Editing a minibinder against a Methylobacter FlhC family transcriptional regulator

The starting design, a 68-residue minibinder, lay with its first two helices against an FlhC family transcriptional regulator from Methylobacter. All structures and binding effects were computed, not measured, and may be mistaken.

Target sequence: MSQPTLDQYHLALEMLAYKARISVVAKATGLPPALLRREYVRMHQKSPSCGAMKTTPQFFFKKFSRHKEATLFTFFYSLESEPNMCRKLINAYKRYTAYIKAVWRDEPLIDFSDAWFIAGWHDSGDLRLVRCSNCRSVKLVNKDHNLCCVCHF

Starting design: NNGDRLFKMFNRIIAAADDPELAAELLDAAIYILRKLGEERRIELEKIDLEALEREIYAYVAEQKAKQ

Here is the predicted structure of the unmutated complex.
């Protein structure tokens, strides 16, 4: 297999700065988990989180607030033209967090690892952005969930 | 609450912008303007006139394009 490039290492550091789970960074960059854990500890002075992650879109549809922020993140992700998926994700997440802090003056509900899963589901077609036929707002949907966050239809 | 009002404004902007590049420009302008308002503490979020803010966002983008 190819050796990690300097670009892959720098992408991993950016993801770790967002406190991404080690498993997400390893999958995204191909870097060894042991290296990533050491870098995380050096950067944050704390061990990275472990344990089960949310693995279904249902988690993000259950609460109105999470659904709204997942919709916003996914929209920013869909606007990125960057061909490298990791760079696309980082750029979208940066824009999303900047918007949440500027607009709601609060911390984002979608953490970076959540964003990784959402981006993957969007790219596979399991989550889709569509226009609401009632109010034309962008809504995030899947086969089981079609609620509009604006007009609630 | 103000979060819901601003989310609705965001969705009105992207619903009006069938061009993704324009939508991105409008959202970036929104971030810029709201950050400046917060830094200057000129207006509380619950007192924001959202229609006036939306017009300001469009005007800002139009002004930036005229300089190109």
């Amino acid at each position: 297999m190819s050796q990690p490039t300097l670009d892959q290492y720098h992408l991993a550091l950016e993801m770790l700065a967002y406190k991404a789970r080690i498993s997400v960074v390893a999958k995204a960059t191909g870097l060894p988990p042991a290296l990533l854990r050491r870098e995380y500890v050096r950067m944050h002075q704390k061990s990275p989180s472990c344990g089960a992650m949310k693995t279904t879109p249902q988690f993000f549809f259950k609460k109105f607030s999470r659904h709204k922020e997942a919709t916003l993140f996914t929209f920013f992700y869909s606007l990125e033209s960057e061909p490298n998926m990791c760079r696309k994700l980082i750029n979208a997440y940066k824009r999303y967090t900047a918007y949440i802090k500027a607009v709601w003056r609060d911390e984002p509900l979608i953490d970076f690892s959540d964003a990784w899963f959402i981006a993957g589901w969007h790219d596979s077609g399991d989550l889709r952005l569509v226009r609401c036929s009632n109010c034309r707002s962008v809504k995030l949907v899947n086969k089981d969930h079609n609620l509009c966050c604006v007009c609630h239809f | 609450n103000n979060g819901d009002r601003l989310f609705k404004m965001f969705n009105r902007i992207i619903a009006a912008a069938d061009d993704p590049e324009l939508a991105a420009e409008l959202l970036d302008a929104a971030i810029y303007i709201l950050r400046k308002l917060g830094e200057e503490r000129r207006i509380e979020l619950e007192k924001i006139d959202l229609e006036a803010l939306e017009r300001e966002i469009y005007a800002y983008v139009a002004e930036q394009k005229a300089k190109q």

On binder helix 1, F10 and I14 met a hydrophobic target surface around F75, while F7 and K8 reached target V150. On helix 2, L27 and I31 covered target F75, F76, A98 and Y99. Binder D4 and D28 formed salt bridges with target K68 and R95, respectively.

The first design combined F7T, N11S and A17M. F7 had rested on target V150, N11 had touched target S137 and hydrogen-bonded to the V138 backbone, and A17 had no steady contact. The set was predicted to be damaging. No reliable pose emerged, perhaps because the smaller side chains left gaps.

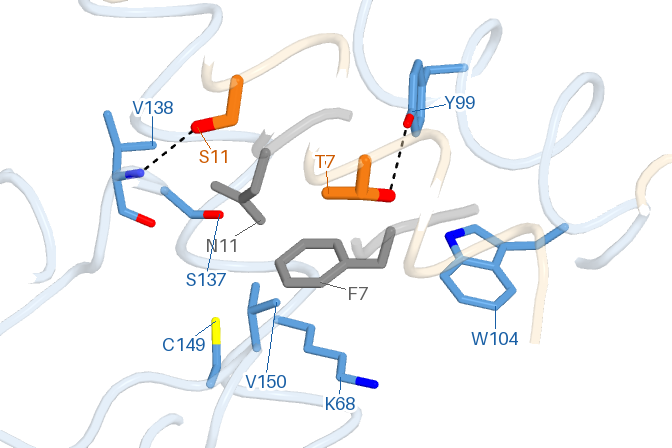
F7T and N11S near target S137, V138 and V150, with old side chains gray, new ones orange and target residues blue. The close-ups each come from a single predicted structure, whose polar contacts are dashed; some don't hold up in repeat predictions, and the text doesn't count them.

Next came F10Y, D18Y and D28Y. F10 had nestled against target L72, F75 and Y99, D18 had no regular partner, and D28 had paired with target R95. These edits were predicted to be damaging and left the placement uncertain. Losing the salt bridge may have contributed.

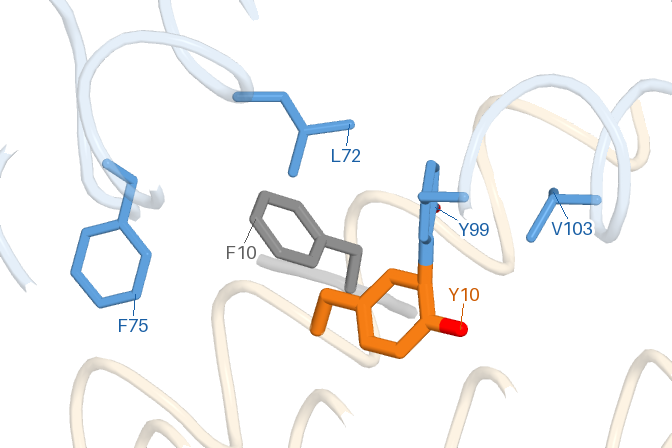
F10Y beside target L72, F75 and Y99.

G3N, A24L, D28W and R35Y replaced that same aspartate and residues that had only grazed the target: G3 at W104, A24 at L79 and R95, and R35 at A98 and A102. The prediction was damaging, with no dependable pose. Tryptophan could not replace the charge opposite R95, and the added bulk may have crowded the interface.

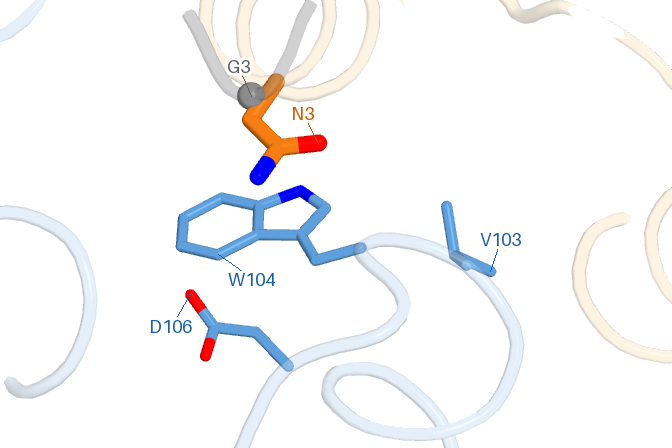
G3N near target V103, W104 and D106.

Another design carried K8G, I14L, D18S and I31W. K8 had touched target V150, I14 had met F75 and V138, and I31 had met A98 and Y99, while D18 was free. The combination was predicted to be damaging, and its position was unresolved. Glycine might have loosened helix 1, or tryptophan overfilled the space at 31.

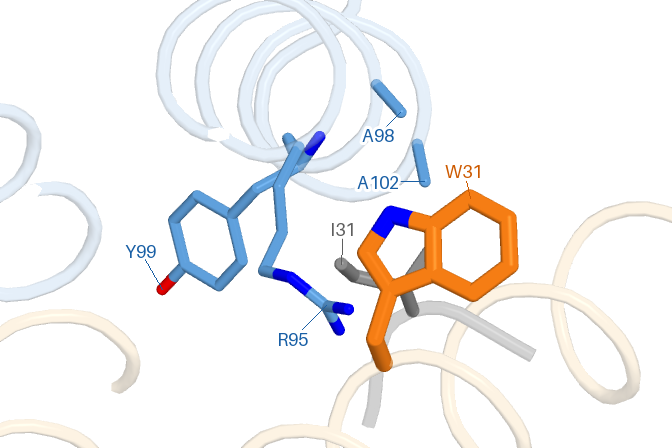
I31W among target R95, A98, Y99 and A102.

A24P, I31V and L45A changed the alanine near target L79, the isoleucine on A98 and Y99, and a loop leucine on V103 and R105. They were predicted to be damaging. No convincing complex formed, possibly because shorter side chains at 31 and 45 buried less hydrophobic surface.

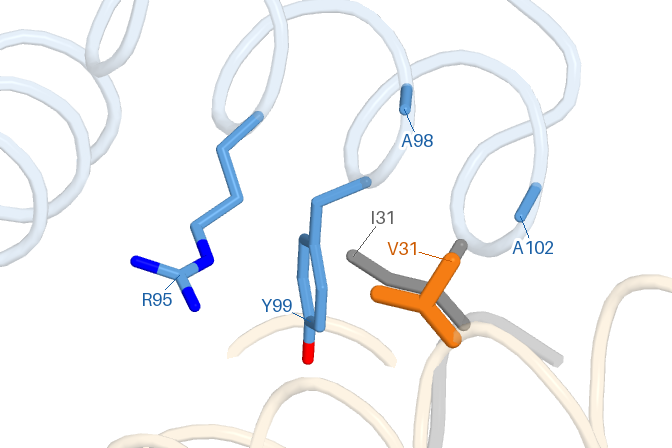
I31V, overlaid on the earlier pose, beside target A98 and Y99.

A24E, L27A and D28E all fell on helix 2, where A24 had skimmed target L79 and R95, L27 had covered F75 and F76, and D28 had paired with R95. This design was also predicted to be damaging, with no settled pose. Alanine may have been too small to cover the aromatic patch.

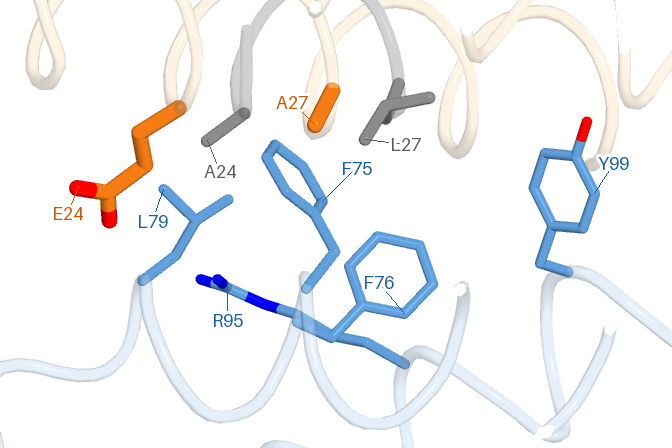
L27A and A24E facing target F75, F76, L79 and R95.

In the design with L6M, N11D and A23P, the old L6 had touched target V103, N11 had bonded to the V138 backbone, and A23 had no lasting contact. The edits were predicted to be damaging. The pose was uncertain, perhaps because aspartate brought an unpaired charge against the target strand.

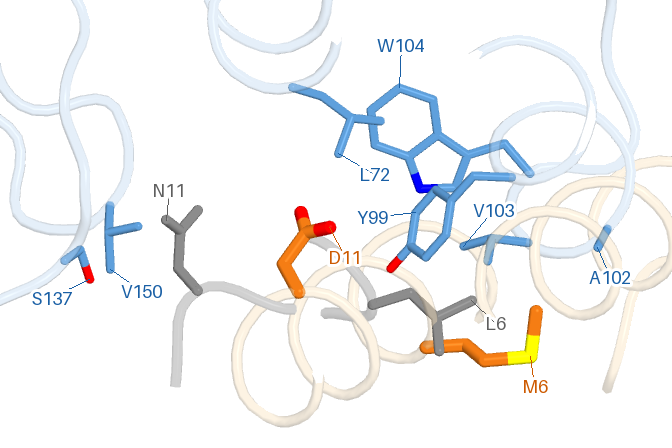
N11D and L6M, overlaid on the earlier pose, near target V103, S137 and V150.

K8D, F10Y and D28W altered the residues on target V150, on L72, F75 and Y99, and opposite R95. Their effect was predicted to be damaging, again without a reliable pose. A short acid probably suited V150 poorly, and the R95 salt bridge was no longer possible.

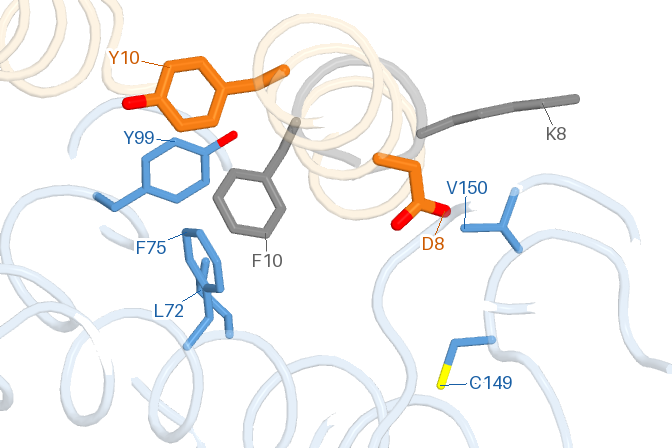
F10Y and K8D, overlaid on the earlier pose, near target F75, Y99 and V150.

K8L, A23E and A62V followed. K8 had leaned on target V150, while neither alanine had a steady partner. This set was predicted to be advantageous and became the best design so far. L8 kept the V150 contact, E23 touched target F75 and formed a salt bridge with R131, and V62 made no steady contact. Binder L45 also reached target W104. The new charge pair and the greasier side chain at 8 were both plausible contributors.

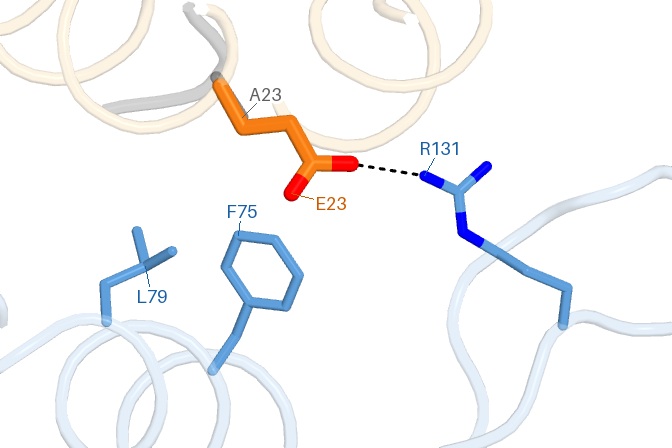
A23E beside target F75, L79 and R131.

F7L, R35Q and I43Y were added to that design. F7 had by then lain against target K68, L72 and V150, R35 had brushed A102, and I43 had no steady contact. The result was predicted to be severely damaging, and no reliable pose remained. Leucine may not have spanned the surface covered by the ring.

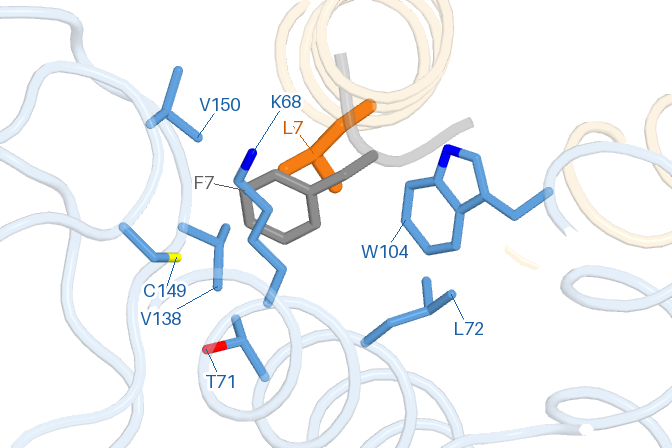
F7L among target K68, L72 and V150.

N2E, E21D, L27P and I31V changed positions without steady contacts, 2 and 21, along with L27 on target F75 and F76 and I31 on A98 and Y99. They were predicted to be strongly damaging. The binder could not be placed with confidence, plausibly because proline disrupted helix 2.

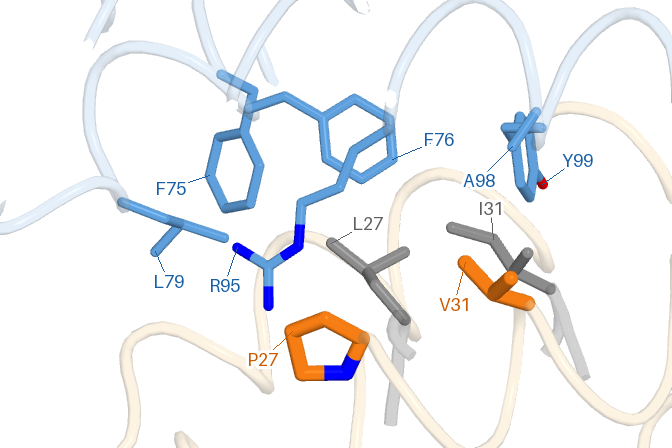
I31V and L27P, overlaid on the earlier pose, near target F75, F76, A98 and Y99.

L6W, F10Y and N11M reworked helix 1. L6 had grazed target Y99, F10 had rested on it, and N11 had touched S137. The edits were predicted to be damaging, although a pose survived. W6 met target V103 and made a backbone hydrogen bond with Y99, and Y10 stayed on Y99. M11 made a backbone hydrogen bond with S137 and touched V138 and V150. Other backbone bonds appeared, but binder F7 left target L72 and V150, and I31 left A98. That lost packing may have outweighed the gains.

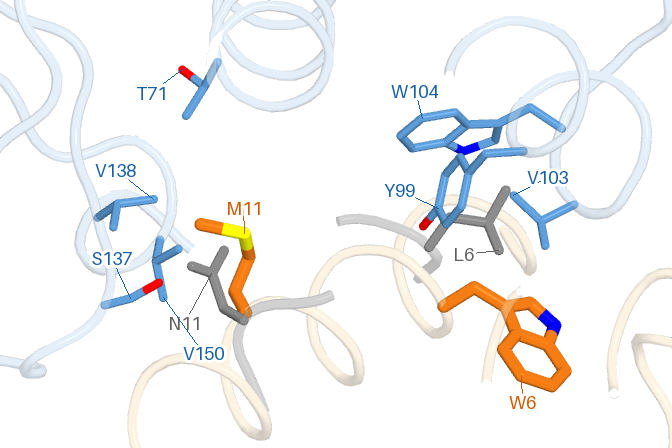
N11M and L6W near target Y99, V103, S137 and V138.

N2E, D28S and L45P replaced a free asparagine, the partner of target R95, and the leucine on target V103 and W104. The design was predicted to be highly damaging and had no dependable pose. Losing both the salt bridge and the loop's leucine could explain this.

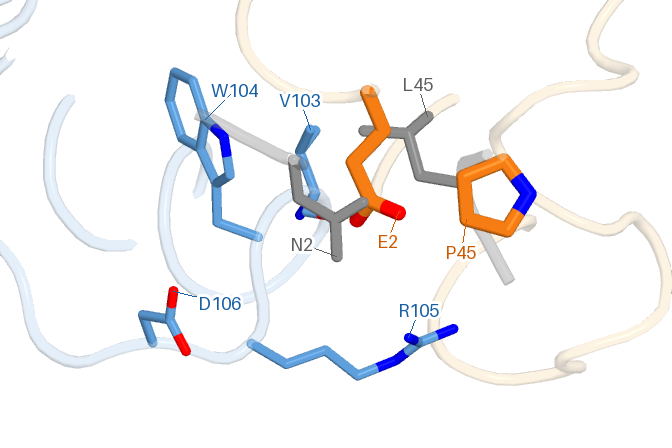
L45P and N2E near target V103, W104 and R105.

Then came E21D, E23S and L27V. E21 had no steady partner, E23 had met target F75 and R131, and L27 had covered F75 and F76. These were predicted to be advantageous, replacing the best design so far. S23 touched target F75 and L79, V27 met F76 and R95, and D21 remained free. Binder I14 moved from target F75 to Y99, while A15 gained F75 and a backbone hydrogen bond with R131. The E23 salt bridge was thus dispensable, and smaller side chains may have let the helices settle closer.

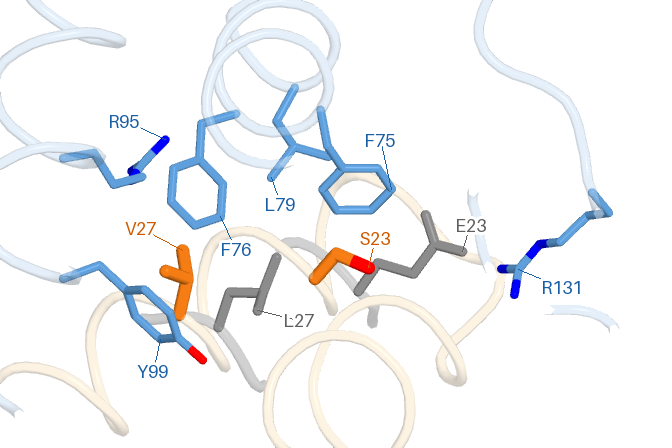
L27V and E23S facing target F75, F76, L79 and R131.

On this new background, A24V, V27P, I31V and E46K were combined. A24 had lightly touched target L79 and R95, V27 had met F76 and R95, I31 had met A98 and Y99, and E46 was free. The set was predicted to be very damaging, with no clear pose. Proline within helix 2 was again a likely cause, though I31V also recurred.

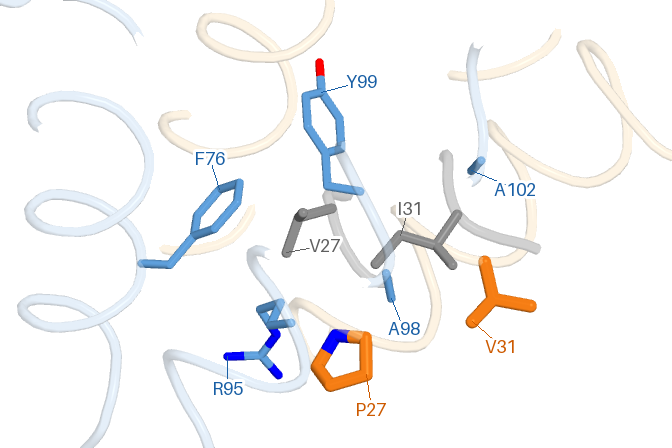
I31V and V27P, overlaid on the earlier pose, near target F76, R95 and Y99.

N11H, A24K, L34M and L50V were made on the same background. N11 had touched target S137 and bonded to the V138 backbone, A24 had skimmed L79 and R95, L34 had rested on A102, and L50 was free. The edits were predicted to be strongly advantageous and were kept. H11 lay on target S137 and V150, K24 on L79 and R95, and M34 on V103, while V50 had no steady contact. Binder D4, F7 and L8 all gained target F153, although the D4 salt bridge with K68 and the contacts of L6 with V103 and F7 with T71 were lost. Broader packing may explain the gain, but no edit was tested alone.

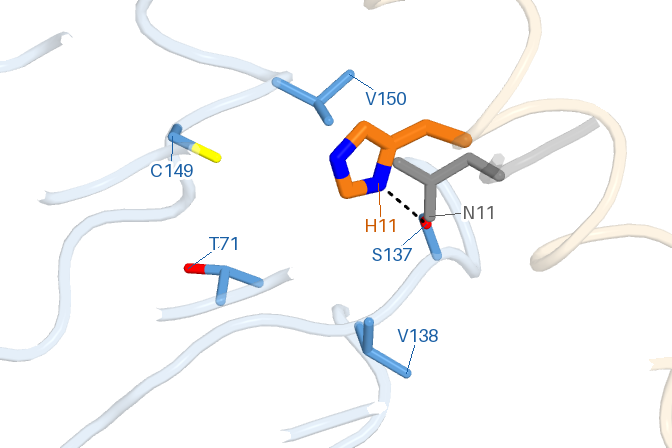
N11H beside target S137, V138 and V150.

This was the best design overall, with a confidently modelled interface and far better predicted binding than the start. It carried K8L, N11H, E21D, A23S, A24K, L27V, L34M, L50V and A62V.

Final design: NNGDRLFLMFHRIIAAADDPDLSKELVDAAIYIMRKLGEERRIELEKIDVEALEREIYAYVVEQKAKQ

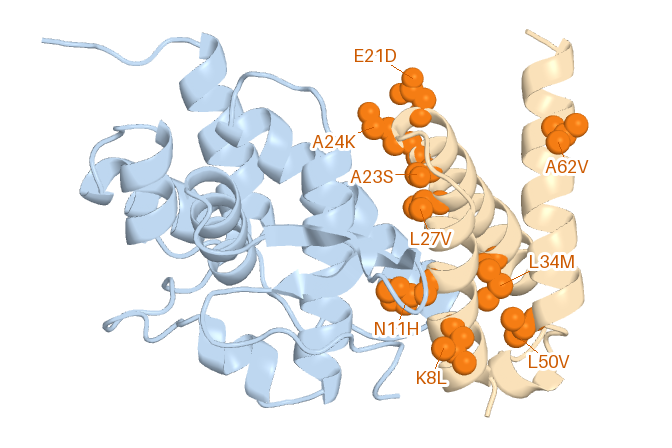
The final complex, with the target pale blue, the binder pale orange and side chains differing from the start as orange spheres.

The predictions favored broad hydrophobic coverage by both helices. On helix 1, that meant phenylalanine at 7 against target K68, W104, C149, V150 and F153, and at 10 against L72, F75, F76 and Y99. Leucine at 8 reached target F153, and histidine at 11 covered S137 and V150. On helix 2, they favored a small residue at 23, lysine at 24 along target L79 and R95, valine at 27 on F76, isoleucine at 31 on A98 and Y99, and methionine at 34 on V103. Binder D18 and D28 supplied acids for target R131 and R95, and the loop residues I43 and L45 held target R105.

The predictions disfavored proline in helix 2, tyrosine at 10, smaller residues at 7 or 45, and the tested replacements for D28 and I31. Because edits always came in groups, these preferences remained inferences about individual positions.